A tryptophan on a short helical stretch marks this site on cysteine proteinase inhibitor 2 from Arabidopsis thaliana. The starting minibinder meets it with two helices, which follow an N-terminal loop.

Target sequence: NPFRKSVVLGGKSGVPNIRTNREIQQLGRYCVEQFNQQAQNEQGNIGSIAKTDTAISNPLQFSRVVSAQKQVVAGLKYYLRIEVTQPNGSTRMFDSVVVIQPWLHSKQLLGFTPVVSPVY

Starting binder: QDDDDVSFSKKEIKENVIAVGLEISEVIQDRLASGKSLDDKFINLIIKTMKNFMRVMKRQLKKALQ

Co-folded model of the target and the binder:
């Protein structure tokens, strides 16, 4: 896919009304599903990091997207903060990066990493 | 599997026309710089991508103007 290069035309901007934005909530769900699929396969670039980090239990259950930013590339690049539930019932937050190019039928998960609270 | 999963604003449509145009130009230039030929397979990929892009952007513009 020669279109893996990213042409960035603008800065990040916030996406309003996240709770009721069905498109963004479905995008967040897709990111979690992709992460689960790649972690199960153990061959995904993102999955191997998540398996070794802070006792993450899969499969993760999507709860909601809590915030989002987007950026124009060739397509739209989204930066999502996603709340998930682990099998033991505990909740966690992940930061996800995904690029959407509908003309290629492509949703490309570029990053899915646990949020480490910067509480000090 | 179509553009129903993502909505583009009118501004984002304009910016994407520019961004995709620049990316296609860069893809062609990179192929020439690598010494590879512009064979039928490569040209057909470019044409298909442009056709799909225009189709999606026209649909998105129609939605944005409603």
């Amino acid at each position: 896919n020669p279109f893996r290069k990213s042409v960035v035309l603008g800065g990040k901007s916030g996406v309003p009304n996240i709770r009721t934005n069905r498109e963004i909530q479905q995008l967040g769900r897709y990111c979690v599903e992709q992460f689960n699929q790649q972690a199960q396969n153990e061959q995904g670039n993102i999955g191997s990091i998540a398996k070794t980090d802070t006792a993450i239990s899969n499969p993760l259950q999507f709860s909601r997207v809590v915030s989002a930013q987007k950026q124009v590339v060739a397509g739209l690049k989204y930066y999502l903060r996603i709340e998930v539930t682990q099998p033991n019932g505990s909740t966690r937050m992940f930061d996800s990066v995904v690029v959407i190019q509908p003309w290629l039928h492509s949703k490309q998960l570029l990053g899915f990493t646990p949020v480490v609270s910067p509480v000090y | 599997q179509d553009d129903d999963d993502v909505s583009f604003s009118k501004k984002e449509i304009k910016e994407n026309v520019i961004a995709v145009g620049l990316e296609i130009s860069e893809v062609i230039q990179d192929r020439l710089a690598s010494g590879k030929s512009l064979d039928d397979k490569f040209i057909n990929l470019i044409i298909k991508t442009m056709k799909n892009f225009m189709r999606v952007m026209k649909r998105q513009l129609k939605k944005a103007l409603q």

All structures, and all gains or losses in binding, are computed rather than measured. Each mutant is compared with the baseline, the best design up to that point, and every replacement is in the binder.

The first mutant has leucine in place of Ala19, aspartate in place of Val20 and tyrosine in place of Phe53. Ala19 touches target Leu9, Val20 target Ala74 and Trp103, and Phe53 the same tryptophan. The mutant is predicted to be by far the weaker binder. It has no reliable pose, though burying a charge beside Trp103 is a plausible cost.

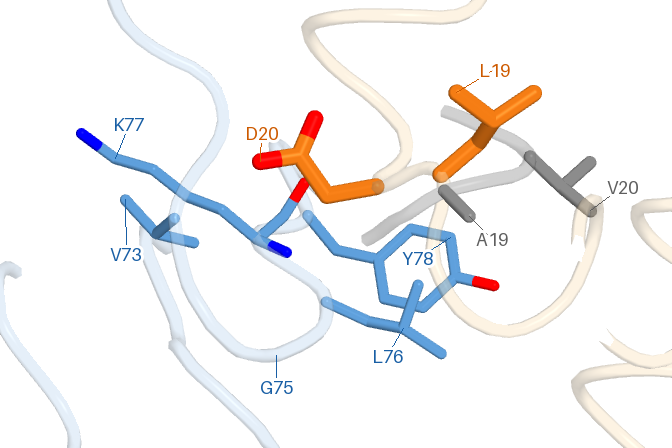
Aspartate 20 and leucine 19 (orange) near target Val73, Gly75 and Leu76 (blue), with the old binder's side chains (gray) laid onto the new pose. The close-ups each come from a single predicted structure, whose polar contacts are dashed; some don't hold up in repeat predictions, and the text doesn't count them.

Next come phenylalanine in place of Val20, which touches target Ala74 and Trp103, and glutamine in place of Glu26, which grazes target Lys5 and Val7. Binding is expected to hold, and the baseline stays. Phe20 keeps only the Trp103 contact and Gln26 remains peripheral, suggesting that position 20 tolerates a larger nonpolar group.

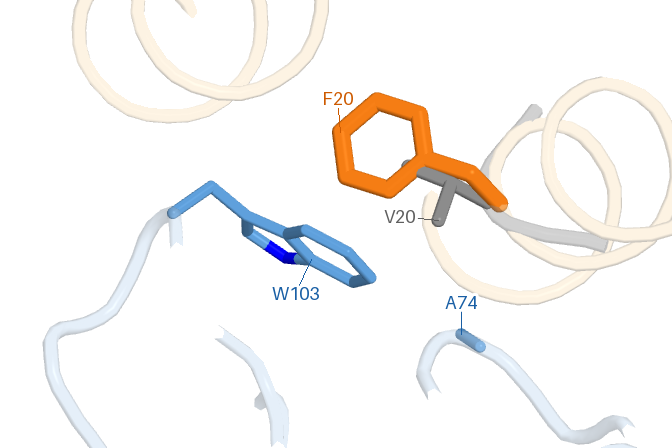
Phenylalanine in place of Val20, with target Ala74 and Trp103.

Glutamine in place of Glu12 is paired with valine in place of Thr49. Glu12 forms a salt bridge with target Lys70 and lies against Val72 and Leu76, while Thr49 meets target Phe3. This binder is predicted to engage far less tightly than the baseline. No dependable pose emerges, so the lost charge is only a suspect.

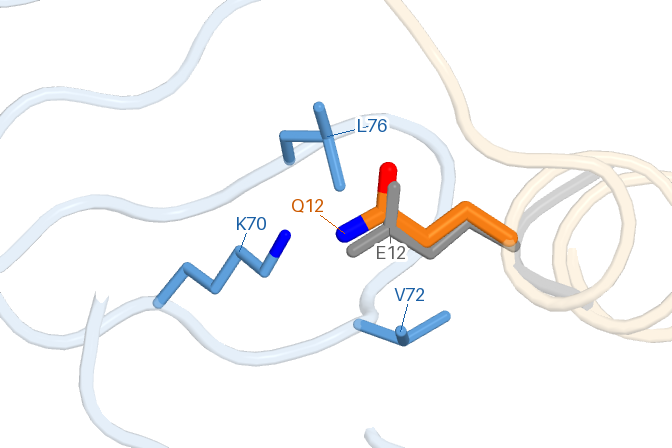
Glutamine in place of Glu12, with target Lys70, Val72 and Leu76.

Another mutant carries valine in place of Phe8, serine in place of Asn16 and phenylalanine in place of Leu22. On the target, Phe8 contacts Leu76 and Pro102, Asn16 hydrogen-bonds to the Gly75 backbone, and Leu22 touches Val7. With these replacements, recognition is expected to deteriorate sharply. The binder cannot be placed with confidence; its shortened side chains may no longer reach their partners.

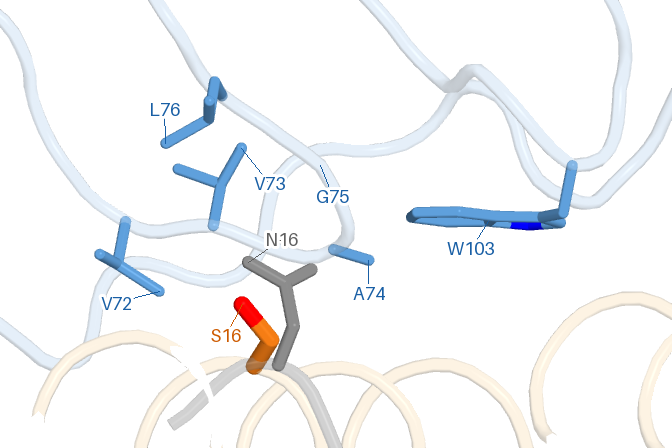
Serine in place of Asn16, with target Val72 through Leu76 and Trp103.

Glutamine in place of binder Glu23 comes with glutamate in place of Leu45. The old glutamate rests on target Phe3 and Val7, the leucine on target Pro2. The pair is predicted to strengthen binding and becomes the baseline. Gln23 touches target Ala74, Glu45 has no lasting contact, and binder Phe8 reaches target Trp103. A neutral amide probably suits these nonpolar surroundings better than a carboxylate.

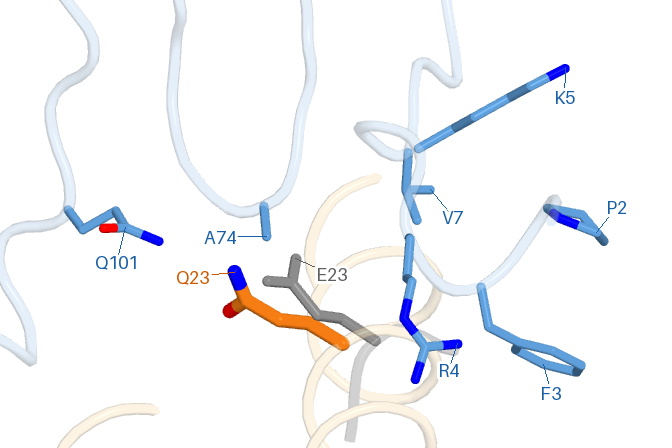
Glutamine in place of binder Glu23, with target Phe3, Lys5, Val7 and Ala74.

The next mutant has aspartate in place of Glu12, the partner of target Lys70, plus arginine in place of Gln29 and leucine in place of Glu45, neither of which has a steady partner. It is modelled as the slightly stronger binder and is carried forward. Asp12 keeps the salt bridge, Arg29 stays off the interface, and Leu45 meets target Phe3, a nonpolar contact that may explain the gain.

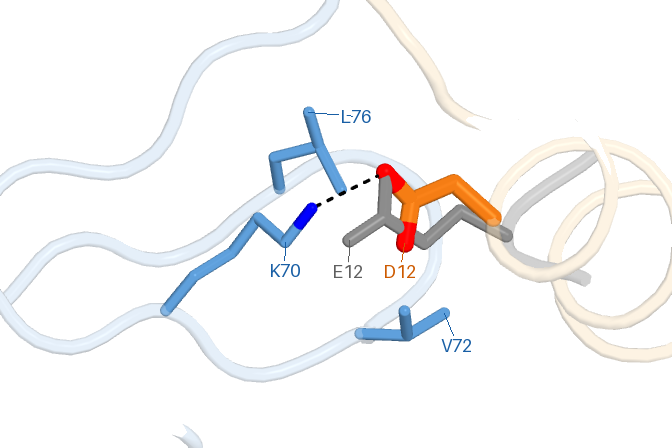
Aspartate in place of Glu12, with target Lys70, Val72 and Leu76.

Tyrosine in place of Asp5, histidine in place of Val6 and methionine in place of Leu45 follow. On the target, Asp5 pairs with Lys107, Val6 touches Glu23, Tyr78 and Ile100, and Leu45 touches Phe3. Binding is expected to fall slightly. Tyr5 and His6 reach target Leu27 and Met45 adds target Pro2, perhaps too little to repay the lost salt bridge.

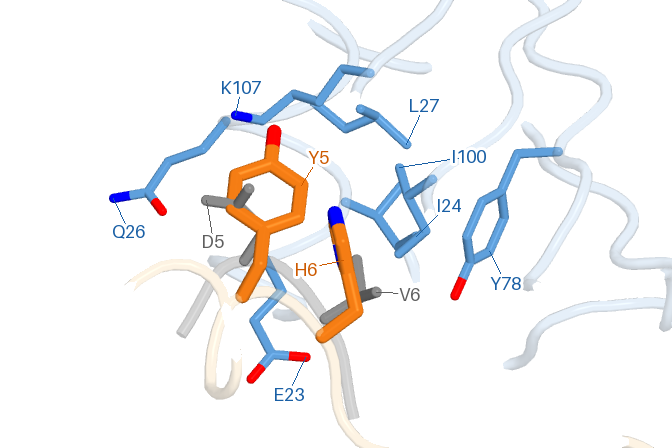
Histidine in place of Val6 and tyrosine in place of Asp5, with target Glu23, Leu27, Ile100 and Lys107.

Leucine in place of Lys10 joins glutamate in place of Gln23 and leucine in place of Val27. Lys10 has no steady partner. In this baseline Gln23 hydrogen-bonds to the target backbone at Phe3 and Lys5, and Val27 touches target Pro2 and Phe3. The mutant is predicted to engage less tightly. Its new glutamate bonds instead to the target Val7 backbone, Leu10 stays clear, and binder Leu27 and Leu45 lose Phe3. The amide may matter because it can donate hydrogen bonds, which a carboxylate cannot.

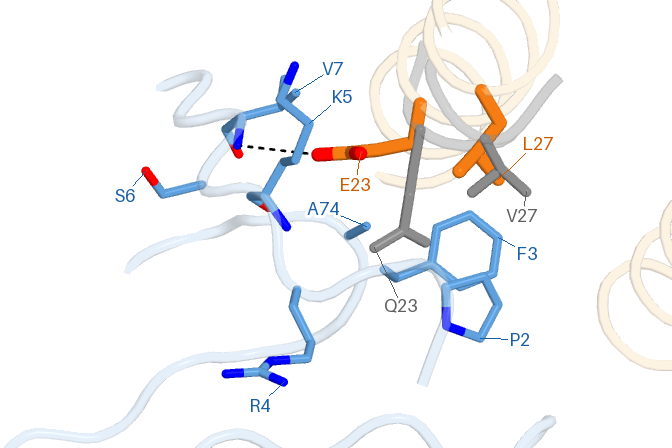
Glutamate in place of Gln23 and leucine in place of Val27, with target Pro2 through Val7.

Asparagine in place of Asp3, serine in place of Val6 and tyrosine in place of Asp12 come together. On the target, Asp3 brushes Pro102, Val6 contacts Glu23, Tyr78 and Ile100, and Asp12 pairs with Lys70. Predicted recognition deteriorates greatly. Without a trustworthy pose the cause is uncertain, although position 12 again loses its charge.

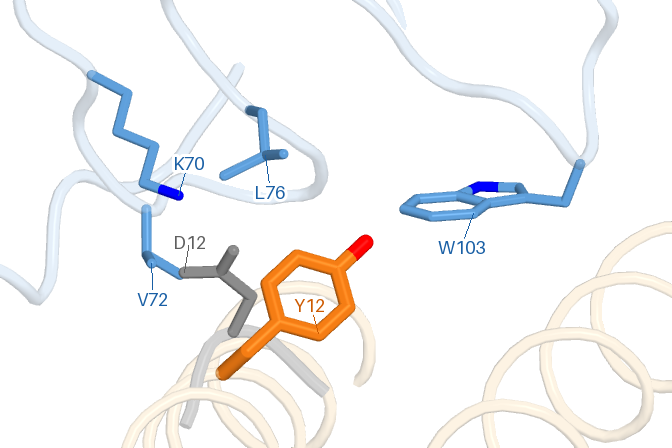
Tyrosine in place of Asp12, with target Lys70, Val72, Leu76 and Trp103.

Glutamate in place of Asp12 accompanies leucine in place of Glu15. Both old residues touch target Val72, and Asp12 also meets target Lys70 and Leu76. The pair is predicted to strengthen binding and becomes the baseline. Glu12 lies along Lys70 as well as pairing with it, Leu15 covers Val72, and binder Ile46 gains target Phe3. Both the longer acid and the leucine facing a valine plausibly help.

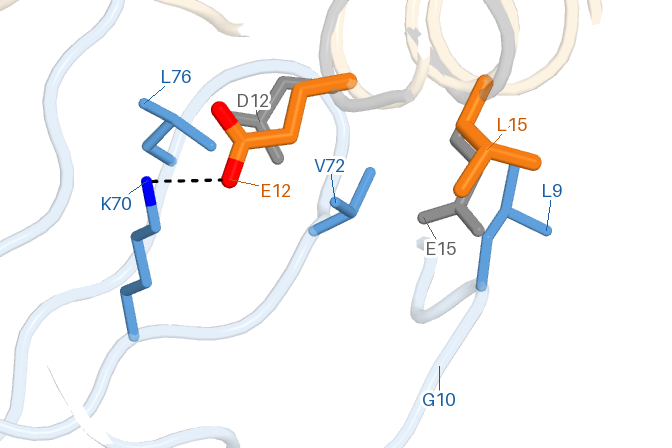
Glutamate in place of Asp12 and leucine in place of Glu15, with target Leu9, Lys70, Val72 and Leu76.

Tryptophan in place of Ala19 is combined with aspartate in place of Glu26. Ala19 sits against target Leu9 and Ala74, Glu26 against target Lys5. This mutant is modelled as the weaker binder. Trp19 contacts target Arg4, Val73 and Ala74, and Asp26 pairs with Arg4, but binder Ile18 and Leu22 lose their packing and Gln23 its bond to target Phe3. The bulky ring probably displaces the target's N-terminal segment.

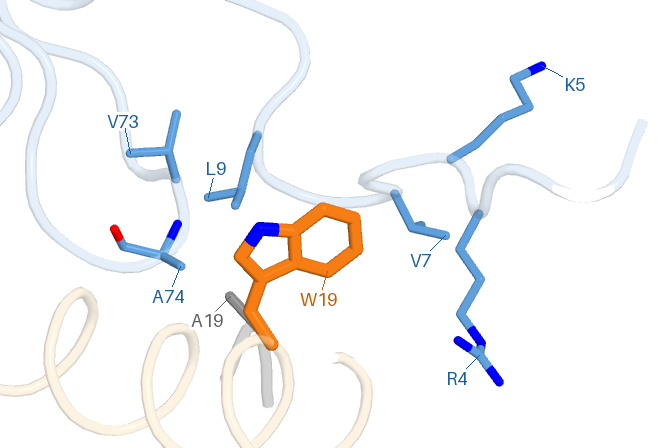
Tryptophan in place of Ala19, with target Arg4, Leu9, Val73 and Ala74.

Next are leucine in place of Val6, which touches target Tyr78 and Ile100, and phenylalanine in place of Leu15, which touches target Val72. The model expects binding to fall slightly. Leu6 packs more widely and Phe15 shifts to target Leu9, but binder Ser7 loses its hydrogen bonds to target Glu23. The added bulk may nudge the binder's loop aside.

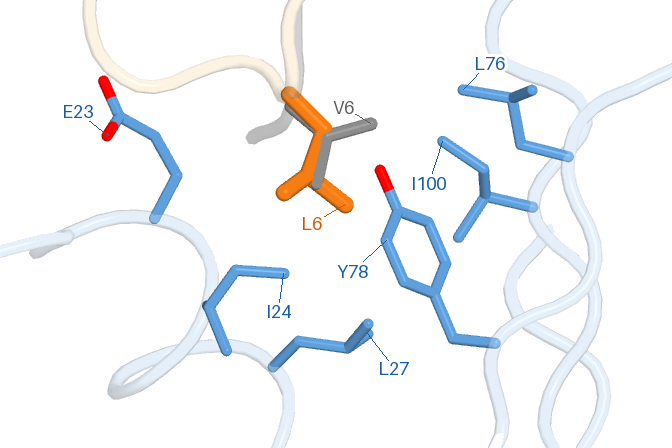
Leucine in place of Val6, with target Glu23, Ile24, Leu27, Tyr78 and Ile100.

Arginine in place of Ser7 comes with isoleucine in place of Met57. Ser7 hydrogen-bonds to target Glu23, and Met57 touches target Trp103. The mutant is predicted to engage about as tightly as the baseline, which is retained. Arg7 only skims the target and Ile57 loses contact, but new links may compensate, including binder Asp3 to target Lys107 and binder Asn52 to the Trp103 backbone.

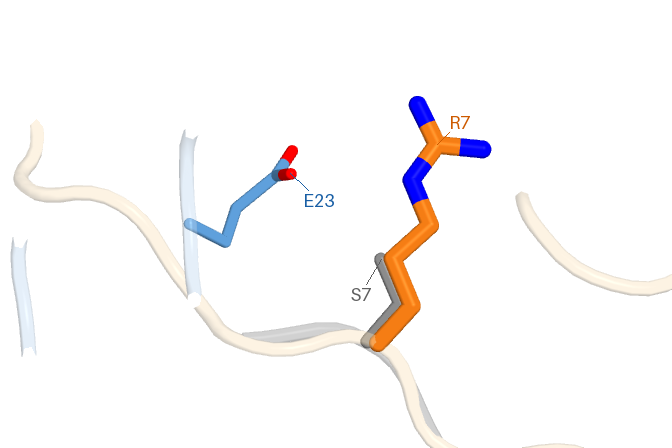
Arginine in place of Ser7, with target Glu23.

Lysine in place of Val6 is paired with methionine in place of Leu22. Val6 rests on target Tyr78 and Ile100, Leu22 on target Val7. Should both be replaced, recognition is expected to deteriorate. Met22 keeps Val7, and Lys6 forms a salt bridge with target Glu23, but binder Ser7 loses a hydrogen bond there and binder Ile46 and Asn52 lose their packing. The new bridge may come at the expense of existing contacts.

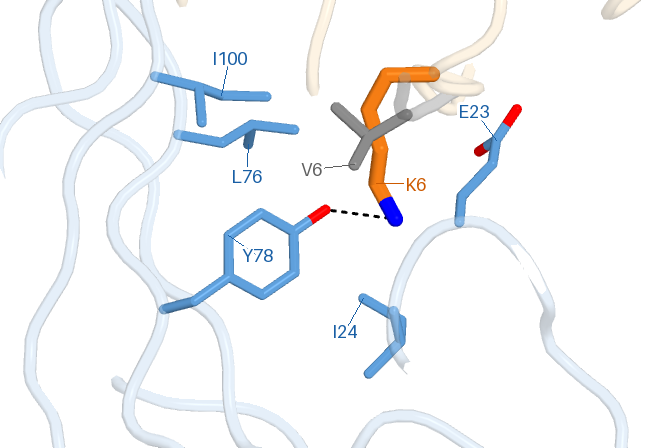
Lysine in place of Val6, with target Glu23, Tyr78 and Ile100.

Tryptophan in place of Glu12, the partner of target Lys70, joins methionine in place of Phe53, which touches target Trp103. The pair is predicted to weaken binding greatly. Met53 keeps Trp103, but Trp12 leaves Lys70 for target Gly75 and Trp103, and binder Ser7 loses its hydrogen bonds. The missing salt bridge is a likely contributor.

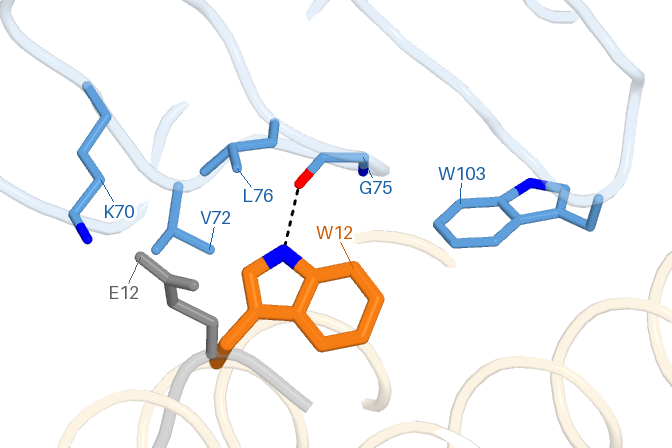
Tryptophan in place of Glu12, with target Lys70, Val72, Gly75 and Trp103.

The best design overall has leucine in place of Glu15, glutamine in place of Glu23 and arginine in place of Gln29. It is predicted to bind far better than the start, with a confidently modelled interface.

Final binder: QDDDDVSFSKKEIKLNVIAVGLQISEVIRDRLASGKSLDDKFINLIIKTMKNFMRVMKRQLKKALQ

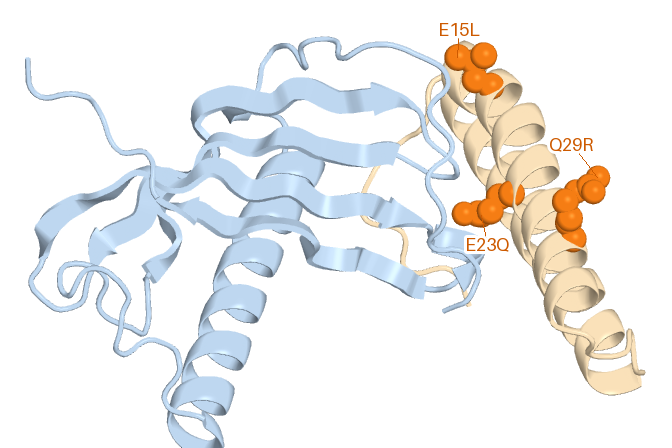
The final complex, with the target pale blue, the binder pale orange and side chains that differ from the start as orange spheres.

The predictions favor an acid at binder position 12, facing target Lys70: every mutant lacking it fares far worse, though each carries other replacements too. They also favor glutamine at 23 against the target's N-terminal backbone, leucine at 15 over target Val72, and a small residue at 19.

In the preferred model, binder Phe8, Val20, Phe53 and Val56 surround target Trp103, while binder Val27, Leu45 and Ile46 cover target Phe3. Binder Asp5, Ser7 and Asn16 supply polar links to target Lys107, Glu23 and Gly75, respectively. The predictions argue against an acid at 20 or 23, bulk at 19, and larger residues at 6 that gain contacts while established ones are lost.